# Mutational analysis of a minibinder against a Deinococcus diphosphokinase

The target was 2-amino-4-hydroxy-6-hydroxymethyldihydropteridine diphosphokinase from Deinococcus.

Target sequence: MSLALIALGGNLGDVVSSFQFALDWLDELGTIQGKSSLYRTIPVGVVDAQEDYLNAVVSLETTLVPEELLEELLNIEHARGRERFIKNGARTLDLDLLAYDDLVLNTERLTLPHPRMWERAFVLKPLGDILPDWVHPLKGQKVWEAVSGLDLEGVELEAEVW

Starting binder sequence: QKFFPRDLSEEELRRFFRFLSGMNDYLMRERKELKRRQEAGDGEDEEELQREMEVWRALRRRFFALVHDFNEQRERLERRQQ

Here is the predicted structure of the unmutated complex.
């Protein structure tokens, strides 16, 4: 009944496989309404950085309330991803809750809209693929307007379909 | 939810992680096959398909409950190793 905006990110291993893993589990939490193209992002300010980061955004229609959805996203991350104490080089998968309808929320566990989403080209560019007219509830600005004001040089289309 | 009333050893936790990885792989393969059959729309196996989907959903709920237990055990191990 509500629309959640979720960012996907990863920079190690088979990242597309990790994103597909996330989509498969997200599909059980609701209905994926939009899926962006896949973008490659060049890390800024790190000289010996690892390979490029991959980013995408999805919109999910769900009946889960924001804190329940957050818990499910954390579970998906943990189920895919990191065996930090057992081995290095495990795959990364980052799932961030960007927004939940026009809800403004600031609790110890969750801030909505995500406090840095409007500053991140690697979020706004893919979000613009699926919801160019979505309005940030605090800034009052549409996604496409924010995108047109951003420097996109570090954000490149990797794949339209994935 | 509380399948492990005691602290797990590091080796036990590694075995738990491997079990969860296998369970995840099974659930994803089975889901893919169930979705394929649903889209094919045979009709003759619709009741059986619904029963299999219900079993799959029950296993999914169990899987994520176990992931939660794994995370709790991992946190307890990390505290013991400080």
């Amino acid at each position: 009944m509500s629309l959640a905006l979720i960012a996907l990110g990863g920079n190690l291993g088979d990242v597309v496989s990790s994103f597909q893993f996330a989509l498969d589990w997200l599909d059980e939490l609701g209905t994926i309404q939009g899926k962006s193209s896949l973008y490659r992002t060049i890390p800024v300010g790190v000289v010996d950085a690892q390979e490029d980061y991959l980013n995408a955004v999805v919109s999910l229609e769900t009946t889960l309330v924001p804190e329940e959805l957050l818990e499910e996203l954390l579970n998906i991350e943990h189920a895919r991803g990191r065996e930090r104490f057992i081995k290095n080089g495990a795959r990364t998968l980052d799932l961030d809750l960007l927004a939940y309808d026009d809800l403004v929320l600031n609790t110890e566990r969750l801030t909505l809209p995500h406090p840095r989403m409007w500053e991140r080209a690697f979020v706004l560019k893919p979000l613009g693929d699926i919801l160019p007219d979505w309005v940030h509830p605090l800034k009052g600005q549409k996604v496409w307007e924010a995108v047109s004001g951003l420097d996109l040089e570090g954000v490149e289309l990797e794949a339209e379909v994935w | 939810q509380k399948f492990f009333p005691r602290d797990l050893s590091e080796e036990e936790l590694r075995r738990f992680f491997r079990f969860l990885s296998g369970m995840n792989d099974y659930l994803m393969r089975e889901r893919k096959e169930l979705k394929r059959r649903q889209e094919a729309g045979d009709g003759e196996d619709e009741e059986e398909l619904q029963r299999e989907m219900e079993v799959w959903r029950a296993l999914r709920r169990r899987f994520f409950a176990l992931v939660h237990d794994f995370n709790e055990q991992r946190e307890r191990l990390e505290r013991r190793q400080q």

All structures and effects on binding described here came from computation rather than experiment.

## Design 1: M28W

The M28W mutation in helix 1 of the binder caused a large decrease in predicted affinity. Met28 had rested against Asp24 and Trp25 of the target, whereas the tryptophan variant could not be placed reliably. A rigid double ring was probably too bulky for a site that had accommodated flexible methionine, and the starting sequence remained the working design.

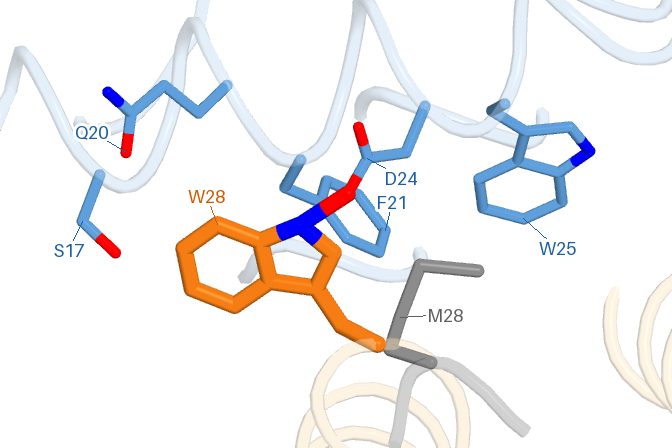
M28W beside target Ser17, Gln20, Phe21, Asp24 and Trp25, with the old side chain in gray, the new one in orange and target residues in blue. Dashes in these pictures mark polar contacts in a single prediction; only those that persist from model to model count as bonds in the text.

## Design 2: F64I

F64I, in helix 2, was computed to be strongly unfavorable and was discarded. The phenylalanine had packed against the target's Trp25 and Asn75, and without it no dependable binding mode emerged. Isoleucine is also hydrophobic, but its shorter, branched side chain presumably could not replace the reach and flat face of the ring.

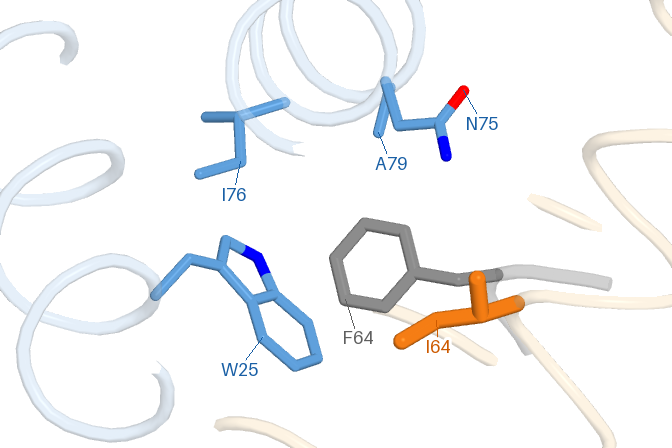
F64I overlaid on the earlier design's pose, with target Trp25, Asn75, Ile76 and Ala79.

## Design 3: R74A

Predicted affinity was essentially unchanged by R74A, which was not adopted. Arg74 in helix 2 had lain against the target's Phe85, and alanine preserved that contact. The long side chain and its charge therefore appeared to contribute little in the starting design.

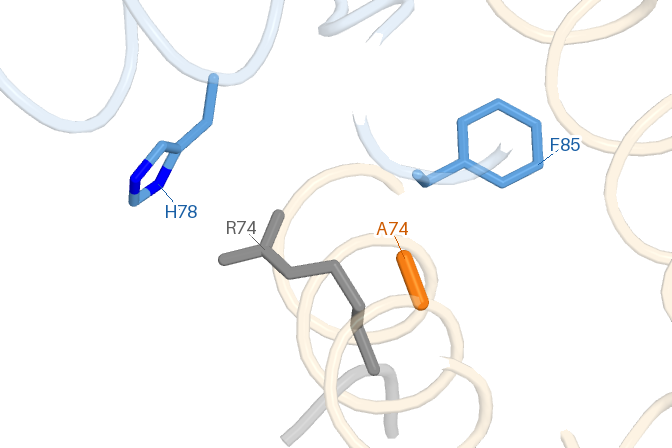
R74A with target His78 and Phe85.

## Design 4: F17D

Predicted affinity increased with F17D. Phe17 in helix 1 had made no persistent contact with the target, but aspartate formed a salt bridge and a backbone hydrogen bond with the target's Arg82. The binder's Leu20 and Phe70 also came to pack against this arginine, and its Ser21 formed a hydrogen bond to it. The negative charge may have held Arg82 where these neighbors could engage it. This variant became the working design.

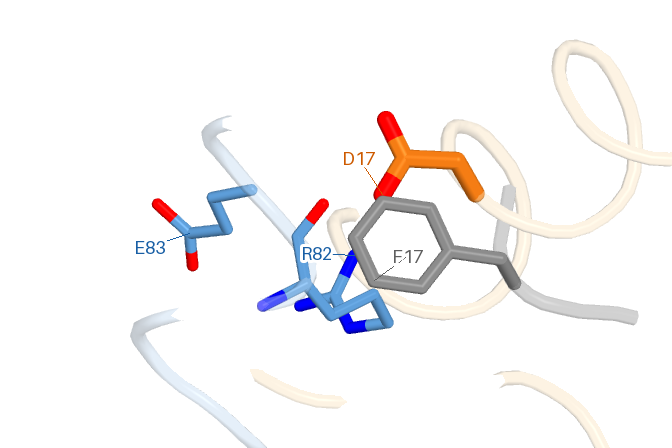
F17D with target Arg82 and Glu83.

## Design 5: N24F

N24F was expected to reduce affinity sharply and was set aside. Asn24 in helix 1 had packed against the target's Phe21 and hydrogen-bonded to its Trp25. With phenylalanine, the arrangement of the complex became uncertain. Although the surroundings were aromatic, the new ring could not replace that hydrogen bond and may also have crowded the site.

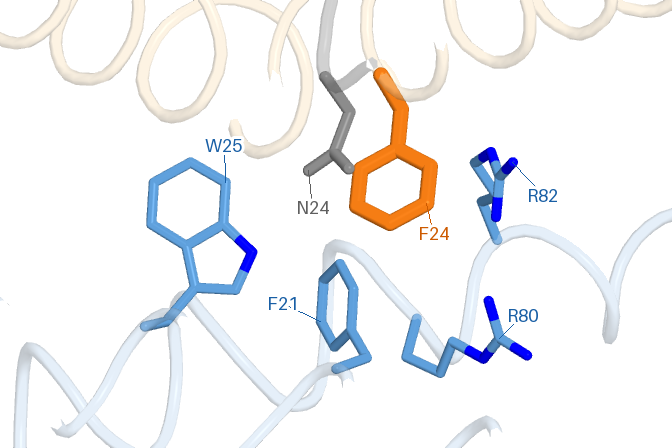
N24F with target Phe21, Trp25, Arg80 and Arg82.

## Design 6: N24E

Glutamate at the same position, N24E, decreased predicted affinity. It retained the contact with the target's Phe21 and gained a salt bridge to Arg82, but the hydrogen bond to Trp25 disappeared. The new charge pair apparently did not compensate for the shorter amide's interaction, so Asn24 was kept.

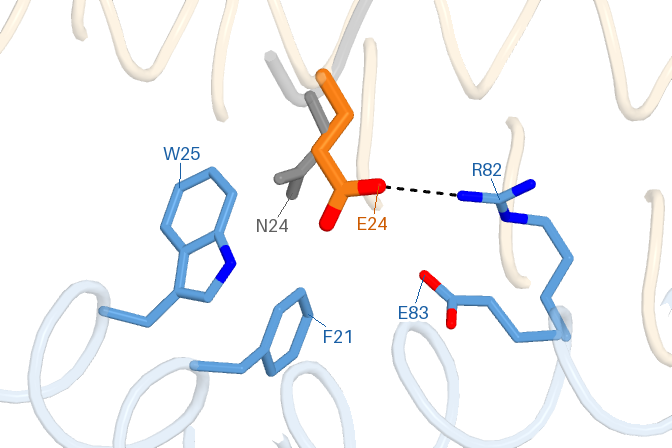
N24E with target Phe21, Trp25, Arg82 and Glu83.

## Design 7: F63N

A steep fall in predicted affinity followed F63N. Phe63 in helix 2 had contacted Trp25 and Ala79 of the target, and the asparagine variant yielded no well-defined complex. A small polar group probably left this nonpolar space poorly filled. The mutation was rejected.

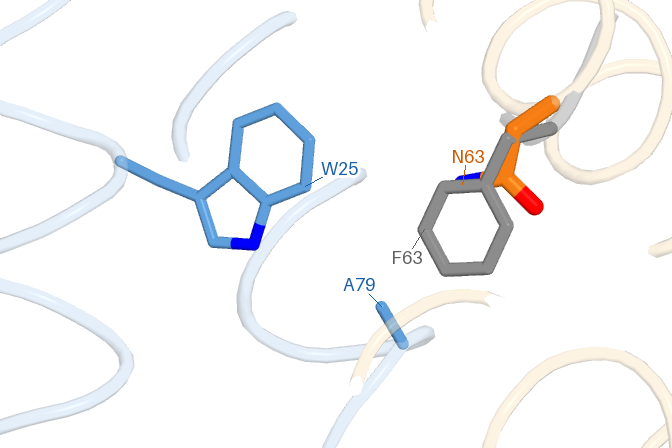
F63N with target Trp25 and Ala79.

## Design 8: R60N

R60N, also in helix 2, was computed to be highly unfavorable. Arg60 had packed against the target's Trp25 while forming a salt bridge with its Glu72. Asparagine has neither the length nor the positive charge for this dual role, which may explain why the variant's position on the target was unresolved. The working design retained arginine.

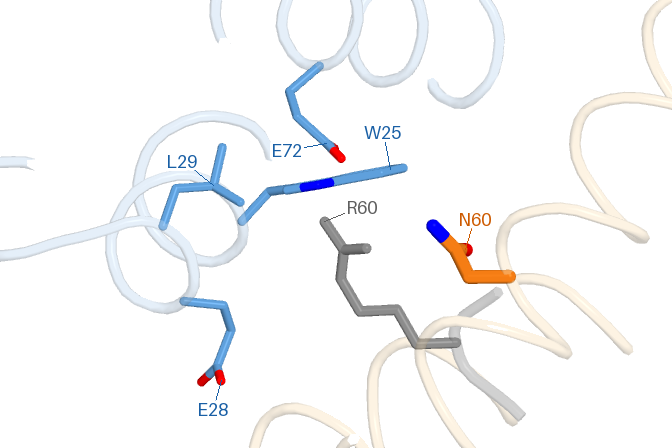
R60N with target Trp25, Glu28, Leu29 and Glu72.

## Design 9: N24M

The N24M mutation was expected to reduce affinity and was not carried forward. Like asparagine, methionine touched the target's Phe21, but it made no hydrogen bond to Trp25. Aromatic, acidic and aliphatic replacements had now all fared worse, suggesting that this position depended on a compact side chain able to make that bond.

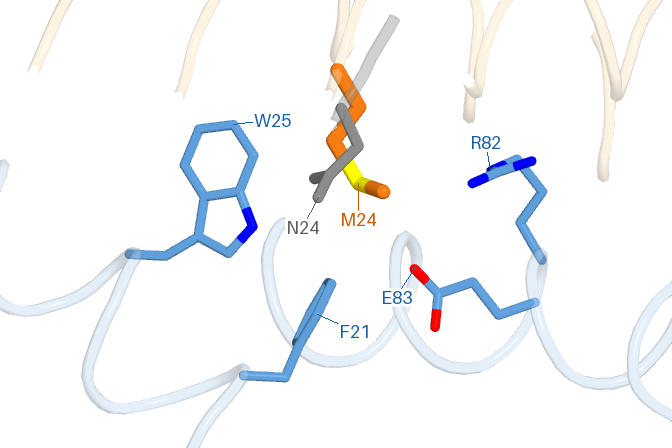
N24M with target Phe21, Trp25, Arg82 and Glu83.

## Design 10: R31F

R31F produced a large increase in predicted affinity. Arg31 in helix 1 had packed against the target's Glu28 and formed a salt bridge with it, whereas phenylalanine lay across both Asp27 and Glu28. New salt bridges appeared elsewhere, from binder Lys32 to target Asp24 and from binder Arg60 to target Glu28.

Removing a positive charge beside acidic residues might have seemed costly. However, the ring probably covered their nonpolar carbons while leaving the carboxylates available to other basic side chains. The variant, now carrying F17D and R31F, became the working design.

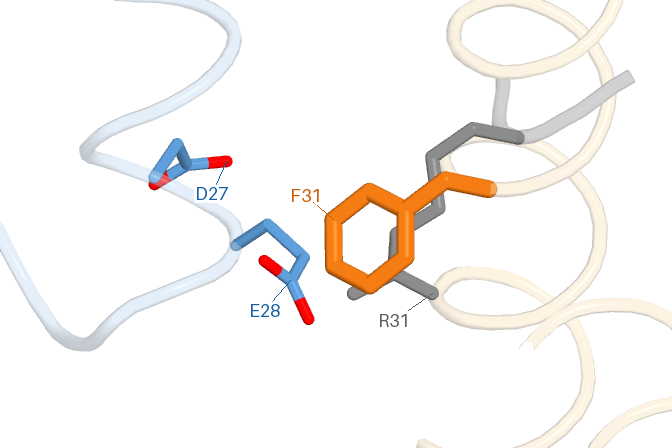
R31F with target Asp27 and Glu28.

## Design 11: S21N

S21N was computed to be roughly neutral. Both serine and asparagine at this helix 1 position hydrogen-bonded to the target's Arg82, so either small polar residue seemed adequate. The variant also restored a backbone hydrogen bond between binder Asp17 and Arg82, without evident benefit. Ser21 was retained.

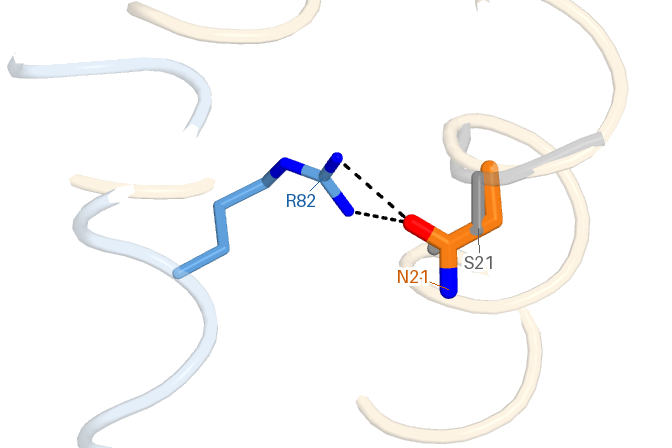
S21N with target Arg82.

## Design 12: M28Y

Predicted affinity dropped markedly with M28Y, and the mutation was discarded. Methionine had still been packed against the target's Asp24 and Trp25, while tyrosine left the binding mode in doubt. Together with M28W, this suggested that the site had little room for a large, rigid ring.

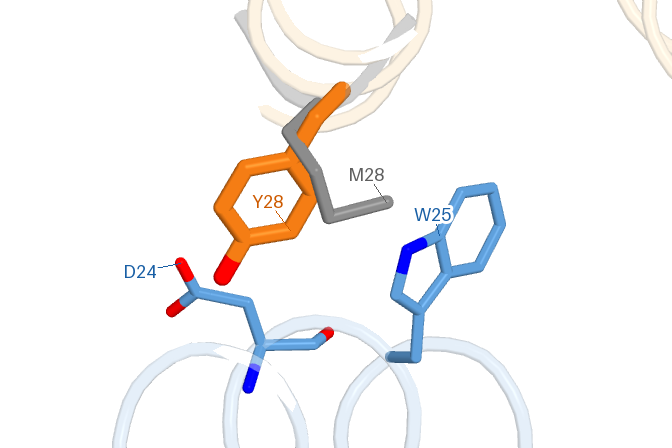
M28Y overlaid on the earlier design's pose, with target Asp24 and Trp25.

## Design 13: E78A

E78A was expected to have little effect on affinity. Neither glutamate nor alanine at this position near the end of helix 2 made a lasting contact with the target, consistent with a site outside the interface. The working design was unchanged.

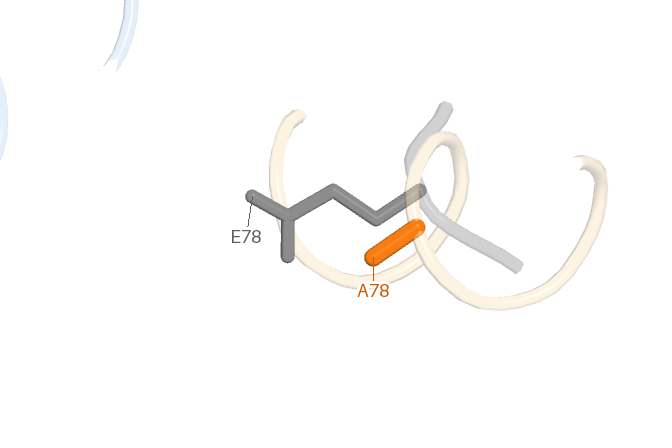
E78A, with no target residue near enough to be shown.

## Design 14: E48R

The charge reversal E48R left predicted affinity about the same and was not adopted. This helix 2 position did not consistently touch the target with either side chain. A hydrogen bond from binder Arg74 to the backbone of target Gly81 was lost at no apparent cost, in keeping with the earlier tolerance of R74A.

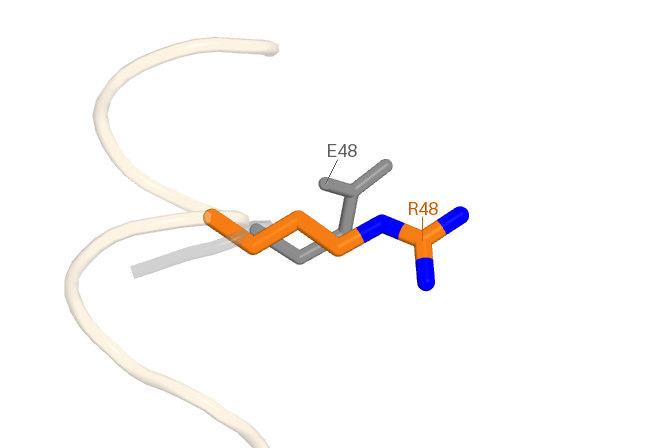
E48R, with no target residue within drawing distance.

## Design 15: W56R

Introducing W56R in helix 2 greatly decreased predicted affinity. Trp56 had packed against Trp25 and Glu28 of the target. Arginine exchanged that packing for a salt bridge to Glu28, and binder Arg60 also ceased to pack against this glutamate. A broad aromatic surface seemed to be worth much more here than another charge pair, and tryptophan was kept.

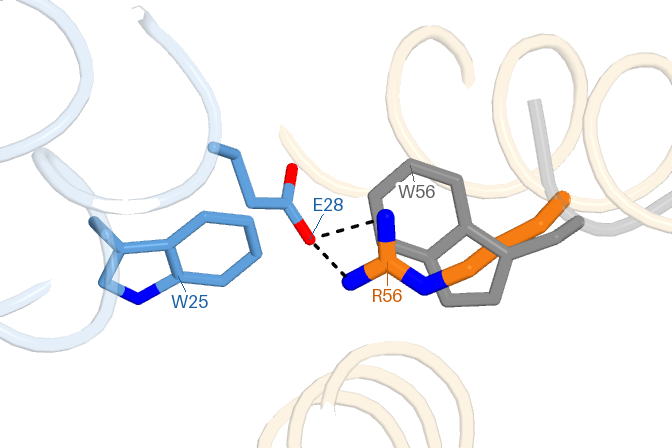
W56R with target Trp25 and Glu28.

## Design 16: L77A

Truncation by L77A made no appreciable difference to predicted affinity. Leu77 in helix 2 had touched the target's Phe85, but alanine did not, and binder Glu10 and Leu13 lost their contacts with the same ring. These interactions therefore appeared to be peripheral. With no advantage to the mutation, leucine remained.

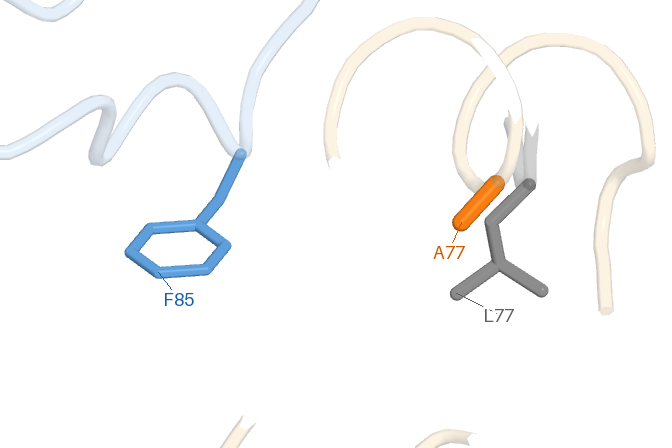
L77A with target Phe85.

## Design 17: F63W

F63W was computed to be very unfavorable and was rejected. Tryptophan kept the phenylalanine's contacts with target Trp25 and Ala79 and additionally reached Phe21, while binder Phe64 gained a contact with Ala79. Elsewhere, binder Val67 separated from target His78, and binder Glu10 and Leu77 from target Phe85.

These changes did not readily explain so large a penalty, since L77A had lost the same Phe85 contacts without cost. The larger ring may have disturbed the seating of the helices. Taken with F63N, the result suggested a site closely matched to phenylalanine.

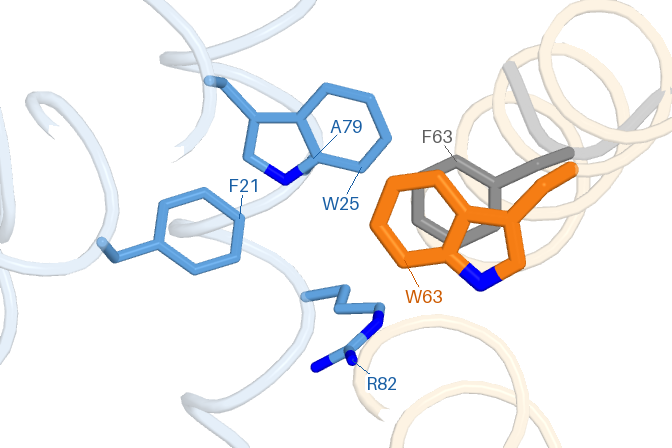
F63W with target Phe21, Trp25, Ala79 and Arg82.

## The resulting binder

The best design overall was design 10, which combined F17D and R31F. Its predicted affinity was far higher than that of the starting binder, and its interface was modelled with confidence.

Final binder sequence: QKFFPRDLSEEELRRFDRFLSGMNDYLMREFKELKRRQEAGDGEDEEELQREMEVWRALRRRFFALVHDFNEQRERLERRQQ

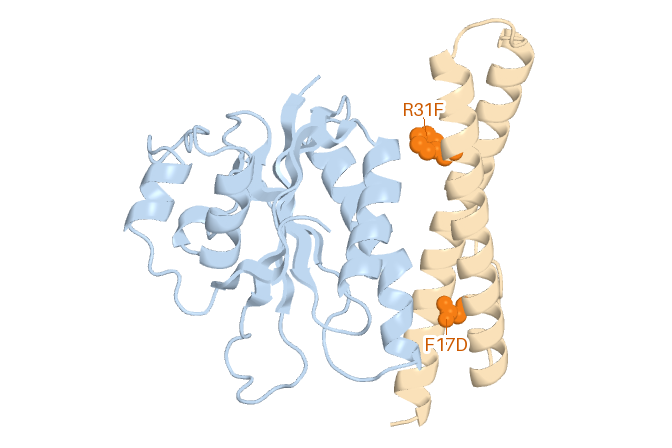
The complete final complex, with the target in pale blue, the binder in pale orange and the side chains that differ from the start as orange spheres.

## What the predictions favored

The predictions favored a close fit around the target's Trp25, which was enclosed by binder Asn24, Leu27 and Met28 from helix 1 and Trp56, Arg60, Phe63 and Phe64 from helix 2. Among the residues tested, the preferences were a compact hydrogen-bonding amide at position 24, flexible methionine at 28, a broad aromatic ring at 56, a long basic side chain at 60, and phenylalanine at 63 and 64. Leu27 was not varied.

Both gains in predicted affinity arose beside this core. The target's Arg82 was best served by an acidic residue at binder position 17, accompanied by a small polar residue at 21 and nonpolar packing from Leu20 and Phe70. The target's acidic patch favored phenylalanine at binder position 31, with binder Lys32, Lys35 and Arg60 supplying salt bridges to Asp24, Asp27 and Glu28, respectively. Binder positions 74 and 77, near the target's Phe85, tolerated alanine, and the mutations at 48 and 78 mattered little.

The changes to avoid, according to these predictions, were bulky rings at binder positions 24 and 28, a smaller or larger residue at 63, and shorter side chains at 60 and 64. Trading the hydrogen bond or aromatic packing at the target's Trp25 for a new salt bridge was also computed to be unfavorable.